The target was a DUF1255 family protein from Bacteroidota.

Target sequence: MFKLRRYHGDRVQSLTYEQNGEAASVGIMSPGEYEFGAMEKETTTVCSGEIAVKVGNETEWKTYKKGETFVVPSHTNFKMKVTGMSTYFCKYGE

Starting antibody Fv, with the heavy chain (HC) and light chain (LC) each numbered sequentially: VH: QVQLVQSGAEVKKPGASVKVSCKASGYTPTNYIDNWVRQAPGQGLEWMGEIYVLEELTYYDEKFQGRVTMTRDTSISTAYMELSRLRSDDTAVYYCARGELSSGYSFQYWGQGTTVTVSS VL: DIQMTQSPSFLSASVGDRVTITCRASQSIRSRLAWYQQKPEKAPKRLIYKASTLASGVPSRFSGSGSGTEFTLTISSLQPEDFATYYCQQVTKLGTTFGQGTKLEIK

A model of the two together, with the target as the first chain:
Amino acid sequence: MFKLRRYHGDRVQSLTYEQNGEAASVGIMSPGEYEFGAMEKETTTVCSGEIAVKVGNETEWKTYKKGETFVVPSHTNFKMKVTGMSTYFCKYGE
Amino acid sequence: QVQLVQSGAEVKKPGASVKVSCKASGYTPTNYIDNWVRQAPGQGLEWMGEIYVLEELTYYDEKFQGRVTMTRDTSISTAYMELSRLRSDDTAVYYCARGELSSGYSFQYWGQGTTVTVSS
Amino acid sequence: DIQMTQSPSFLSASVGDRVTITCRASQSIRSRLAWYQQKPEKAPKRLIYKASTLASGVPSRFSGSGSGTEFTLTISSLQPEDFATYYCQQVTKLGTTFGQGTKLEIK
């Protein structure tokens, strides 16, 4: 079973699933700037496009391209910004 | 600390709708989830759904999908839960509850509850 | 969806007793579990979060343990004010689920 999650007025959407005690999401983002909270550690790989990220109290955007991975620690807010349609794969937990 | 104060008791006829409010006061964290939980007389706690303030996300339990709408007015720090097409088995106490990211979104703050009675 | 099963459903004990209540998840939730106490006609009160962290203002006689699929709430020396119903709760990305409750009666 997987579940559709709709964020920020449908400008970001993901399909989230859990298998063998591990959770993951496949997501798509429309152009914009968005805030999220990570309850668990999130390990995200950009699948297409480019995603700029600020984790926690960081002051500078770091941009990730197709195939690159970024990590958000558990219990941490983060921001994502995209200028074109972008897609990602996110794993939750260690 | 946050206090959650809910709107007063409601008596409704079958087929009507009810909208319960939950106003937050005191220190308000920047990342939280508002939840709605109901409890029928003599029964356990039943989670209805959640609304994330930061992600602008709503997520409803499947048994309420299509009948429940959860909204928020940030300007007055108030969350709302509306349940439509009421039936007698919707008679319950409805609670709002708030979870913060730092505690894994466990429900630290609870409203006092709103009794909704659905009868002919 | 993740099912939470508490045992026992009812428990009768004397003041001073050590009491344990267990909660089982249908799949691993790691440590994403909380415990609540609810007294008649009152809203629930959080006791424990993240499986074992004592919430602020909760007496130290309460403790939680476990991870994965099995969790325990312990009251080390039961007091008269501990008469209540206790609920476990899982919180994951796929929603939240309460156990069915354990009603604790004081002899």

All structures, and every rise, fall or tie in binding, were computed rather than measured.

## Trial 1: LC Q27N

In silico, the LC Q27N variant's affinity was on par with that of the starting design. In CDR-L1, the glutamine had only grazed target E18, whereas the shorter asparagine hydrogen-bonded to it. LC R30 meanwhile lost its salt bridge to target E40, which may have cancelled any benefit. The starting design remained the current lead.

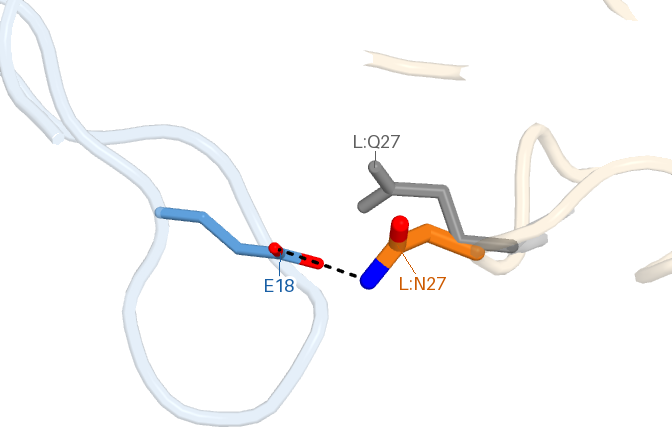
LC Q27N beside target E18, with the old side chain in gray, the new one in orange and the target in blue. Throughout, dashed lines are the polar contacts of just the one model drawn; the text follows the consensus of the predictions, so the two can differ.

## Trial 2: LC K93Y

The computed verdict on LC K93Y was greatly improved binding. This CDR-L3 lysine had formed a salt bridge with target E42, rested against target Y92 and hydrogen-bonded through its backbone to target R5, but its positive charge also lay near that arginine. Tyrosine kept the Y92 contact, added packing against target A23, M39 and E40, and hydrogen-bonded to E40.

Elsewhere, LC Q27 and S28 engaged target N20 and HC L101 reached target G37, although LC R30 lost its salt bridge to target E40. A broad, neutral ring probably filled this site better while removing a charge repulsion. The variant became the current lead.

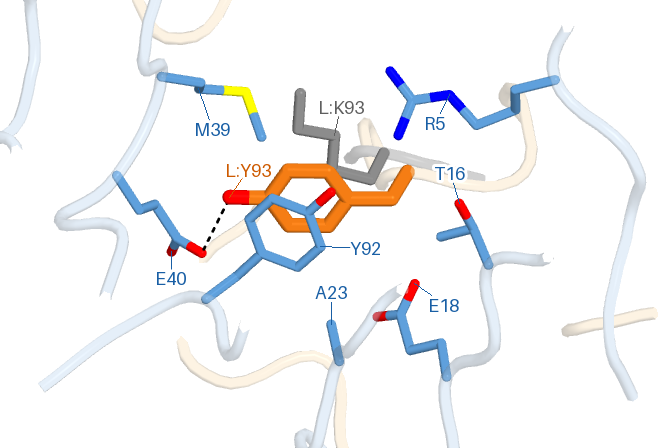
LC K93Y among target R5, T16, E18, A23, M39, E40 and Y92.

## Trial 3: HC L57S

Binding-wise, the HC L57S variant was predicted to be impaired. The CDR-H2 leucine had lain along a target strand, touching R5, R6 and Y7, while serine reached only Y7. LC Y93 gained a backbone hydrogen bond to target R5 but stopped packing against target E40, and HC L101 lost target G37. In this setting, serine apparently offered too little in return for the lost packing. The current lead was kept.

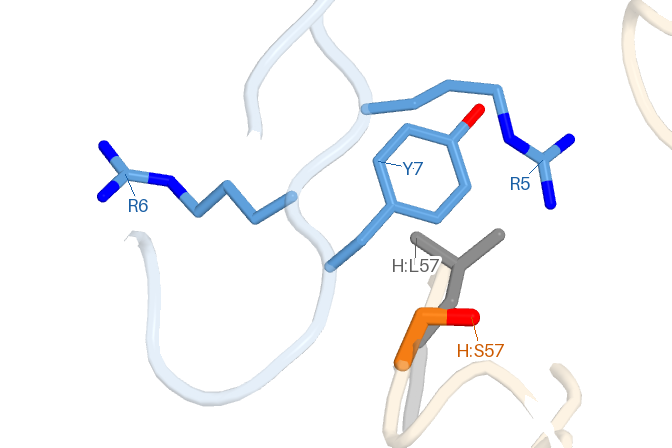
HC L57S alongside target R5, R6 and Y7.

## Trial 4: LC R30Y

When the binder carried LC R30Y, its predicted affinity fell sharply. In the current lead, this CDR-L1 arginine formed a salt bridge with target E22, lay against target G21 and hydrogen-bonded to the G21 backbone. Tyrosine preserved the G21 contacts but could not supply the charge. The neighboring LC Q27 and S28 also lost contacts with the target's N20–G21 loop, suggesting that the salt bridge helped hold CDR-L1 in place. The mutation was dropped.

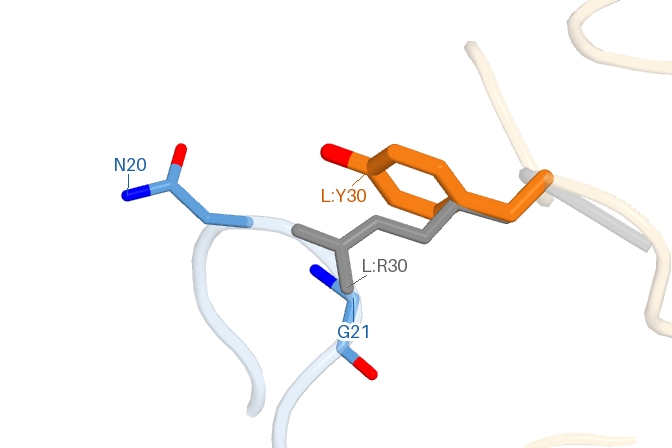
LC R30Y near target N20 and G21, with the old binder superimposed on the new pose.

## Trial 5: LC G95S

Our calculations indicated that LC G95S was roughly neutral toward complex formation. Neither residue at this CDR-L3 position made lasting contact with the target. Around it, HC E50 gained a salt bridge to target K3 as HC Y59 lost its hydrogen bond there. LC L94 shifted from target K3 to F2, and the LC Y93 backbone bonded to target R5. These exchanges seemed to balance, and glycine stayed.

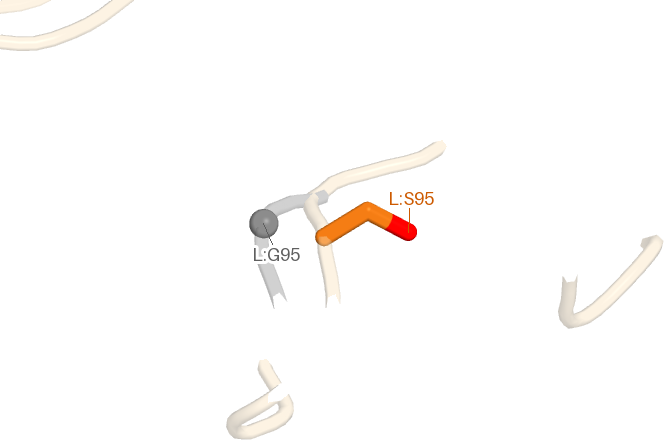
LC G95S, with no target residue near enough to be drawn.

## Trial 6: LC T92H + LC Y93G

Introducing LC T92H + LC Y93G gave a steep decline in predicted binding. In CDR-L3, the threonine had touched and hydrogen-bonded to target E18, while the tyrosine had covered target A23, M39, E40 and Y92. The variant could not be placed reliably on the target, so its contacts were unknown. Replacing a large ring with flexible glycine was a plausible cause, but the histidine's share could not be separated out. Neither mutation was kept.

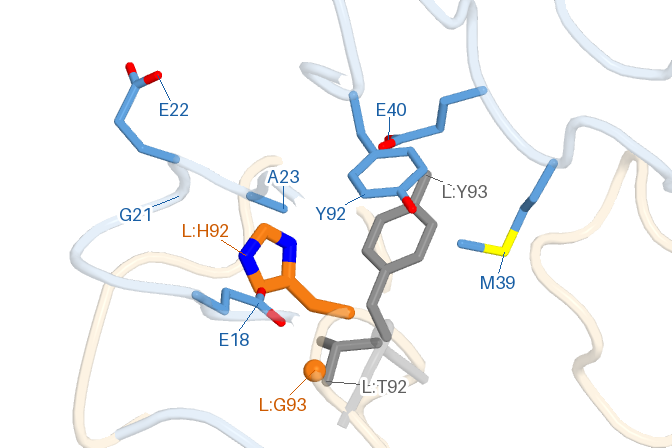
LC T92H + LC Y93G superimposed on the earlier design's pose, with target E18, G21, E22, A23, M39, E40 and Y92.

## Trial 7: HC E55M

In silico, the HC E55M variant's affinity dropped far below the current lead's. Like the CDR-H2 glutamate, methionine packed against target Y7 and F36 and paired backbone to backbone with target H8. It lacked, however, the hydrogen bond to the backbone of target G37.

HC L101 also lost target G37, LC K50 lost its hydrogen bond to target H75, and LC Q27 switched from the backbone of target N20 to that of E18. The carboxylate probably provided an anchor that a nonpolar side chain could not replace. Glutamate was retained.

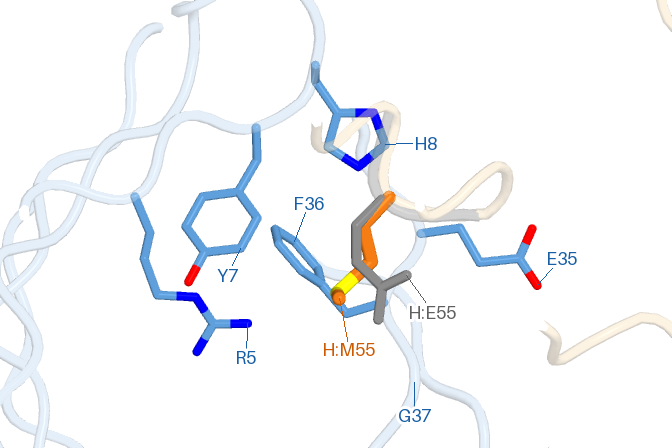
HC E55M among target R5, Y7, H8, E35, F36 and G37.

## Trial 8: LC T92N

The computed verdict on LC T92N was essentially unchanged binding. Threonine and asparagine both packed against target E18 and hydrogen-bonded to it, so either small polar donor appeared to suit this CDR-L3 position. The current lead stood.

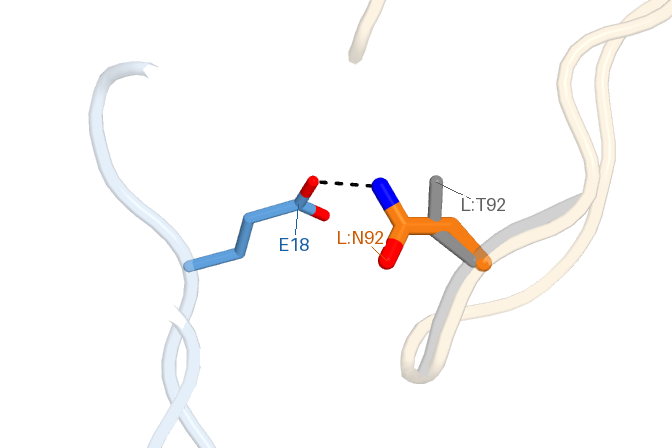
LC T92N next to target E18.

## Trial 9: HC Y52R

For the HC Y52R variant, predicted binding was improved. The CDR-H2 tyrosine had made only glancing contact with target R5, and arginine placed another positive charge beside it, which would ordinarily be unfavorable. The LC Y93 backbone gained a hydrogen bond to target R5, but that bond had also appeared in trials 3 and 5 without an overall gain. The contacts therefore did not explain the result. The variant, carrying LC K93Y + HC Y52R, became the current lead.

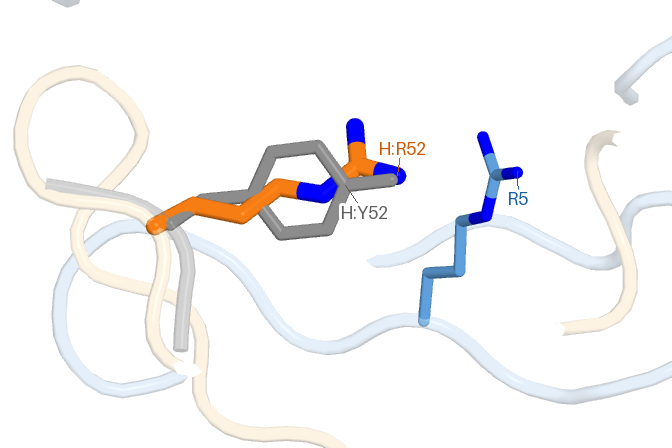
HC Y52R next to target R5.

## Trial 10: HC L57S + HC T58I

When the binder carried HC L57S + HC T58I, its modelled affinity rose. Serine again gave up leucine's packing against target R5 and R6 and kept Y7, but this time it also hydrogen-bonded to the R6 backbone. Next to it in CDR-H2, isoleucine brushed target R6, where threonine had made no stable contact. HC Y59 also settled against target R5.

The new hydrogen bond and packing may have supplied the compensation missing in trial 3. Because both HC R52 and HC I58 were new since then, the reversal could not be assigned to either. Both mutations were carried into the current lead.

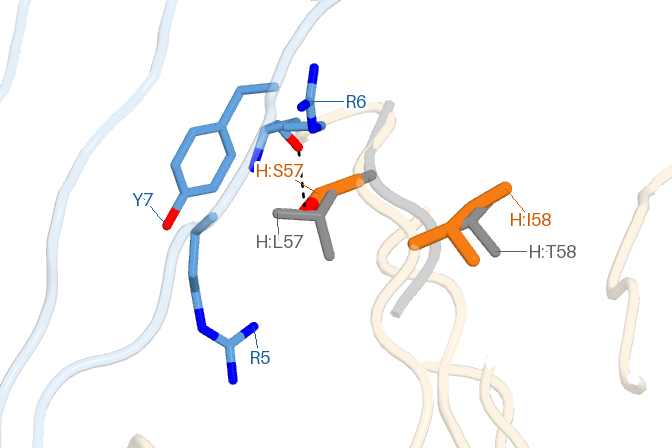
HC L57S + HC T58I alongside target R5, R6 and Y7.

## Trial 11: HC S102L

Our calculations indicated that HC S102L neither favored nor disfavored the complex appreciably. In CDR-H3, leucine packed against target H75, which serine had only skimmed. Extra nonpolar contact there seemed to be worth little, and the mutation was not adopted.

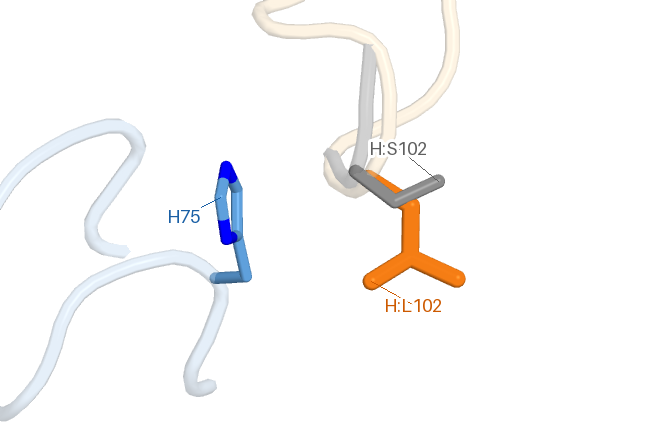
HC S102L beside target H75.

## Trial 12: HC L101Y

Introducing HC L101Y produced no real shift in predicted binding. The CDR-H3 leucine had touched target G37, M39, H75 and T76. Tyrosine kept G37 and M39 and added A38 but left H75 and T76, while HC S102 picked up contact with target H75. One bulky side chain apparently served about as well as the other, and leucine stayed.

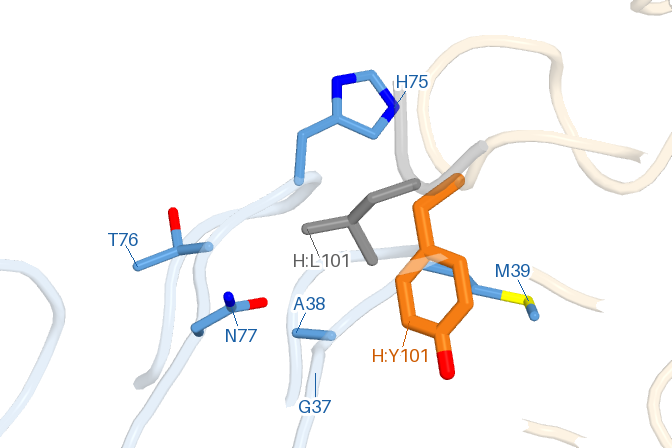
HC L101Y among target G37, A38, M39, H75, T76 and N77.

## Trial 13: HC Y59Q

In silico, the HC Y59Q variant's affinity roughly matched the current lead's. The CDR-H2 tyrosine had hydrogen-bonded to target K3 and leaned on K3 and R5. Glutamine hydrogen-bonded to R5 instead, and HC N31 gained packing against target N77. These contacts may have offset the loss of the ring. The current lead was unchanged.

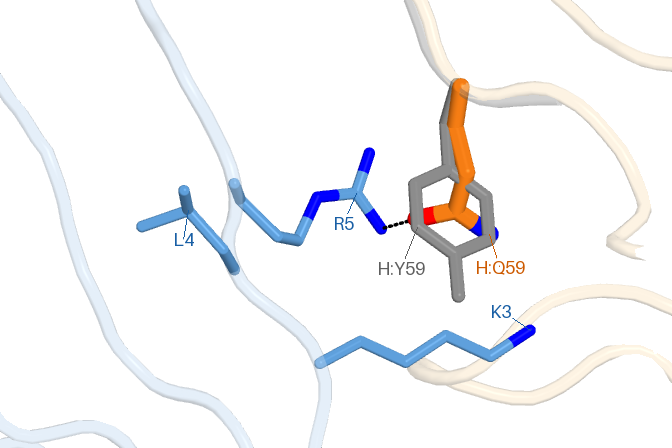
HC Y59Q near target K3, L4 and R5.

## Trial 14: LC Q27K

The computed verdict on LC Q27K was reduced binding. In the current lead, this CDR-L1 glutamine lay against target N20 and hydrogen-bonded to its backbone. Lysine instead formed a salt bridge with target E18. LC S28 lost both its packing against target N20 and its backbone pairing with target G21, and HC L101 lost target M39. The new ion pair probably did not repay the looser hold on the target's loop, and glutamine was kept.

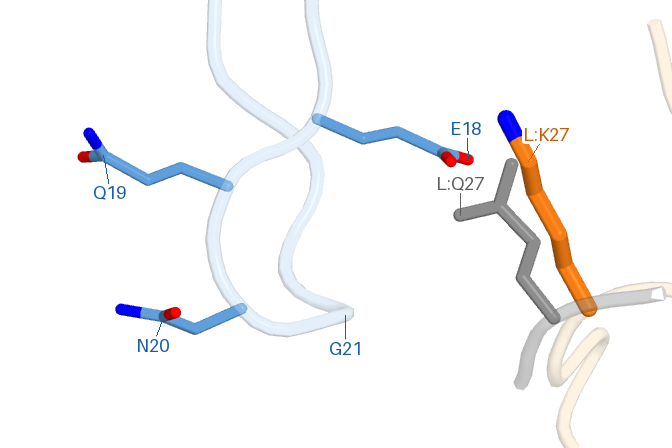
LC Q27K near target E18, Q19, N20 and G21.

## Trial 15: HC E100Y

Binding-wise, the HC E100Y variant was predicted to be about the same. Neither side chain at this CDR-H3 position engaged the target consistently, which likely explained the tolerance for a change in both charge and size. The mutation was not carried forward.

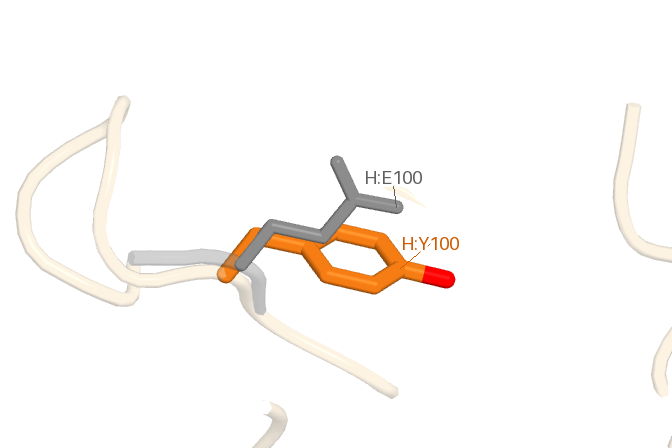
HC E100Y, with no target residue close enough to be shown.

## The best design and what the predictions favored

The best design came from trial 10 and carried LC K93Y + HC Y52R + HC L57S + HC T58I. Its predicted binding was far better than the starting design's, and its interface was modelled with confidence.

Sequence: VH: QVQLVQSGAEVKKPGASVKVSCKASGYTPTNYIDNWVRQAPGQGLEWMGEIRVLEESIYYDEKFQGRVTMTRDTSISTAYMELSRLRSDDTAVYYCARGELSSGYSFQYWGQGTTVTVSS VL: DIQMTQSPSFLSASVGDRVTITCRASQSIRSRLAWYQQKPEKAPKRLIYKASTLASGVPSRFSGSGSGTEFTLTISSLQPEDFATYYCQQVTYLGTTFGQGTKLEIK

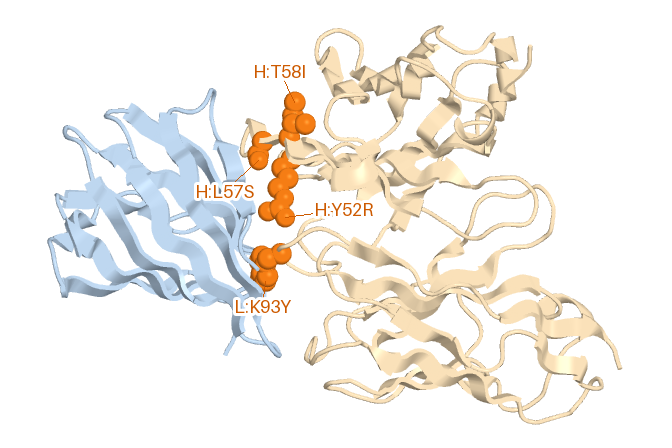
The whole final complex, with the target in pale blue, the binder in pale orange and the side chains that differ from the start as orange spheres.

On the LC, the predictions favored tyrosine at 93 against target A23, E40 and Y92, arginine at 30 opposite target E22, and a small hydrogen-bond donor at 92 for target E18. A neutral amide suited LC 27, with glutamine helping LC S28 hold the target's N20–G21 loop.

On the HC, they favored glutamate at 55 for the backbone of target G37, and accepted leucine or tyrosine at 101 against target G37 and M39. Arginine was preferred to tyrosine at HC 52, for unclear reasons. Serine at HC 57 was favored only in the company of HC R52 and I58, while HC 59, 100 and 102 and LC 95 tolerated the replacements tried.

The predictions argued against losing the charge at LC 30, putting methionine at HC 55 or lysine at LC 27 or 93, shrinking HC 57 without compensation, and combining LC T92H + LC Y93G.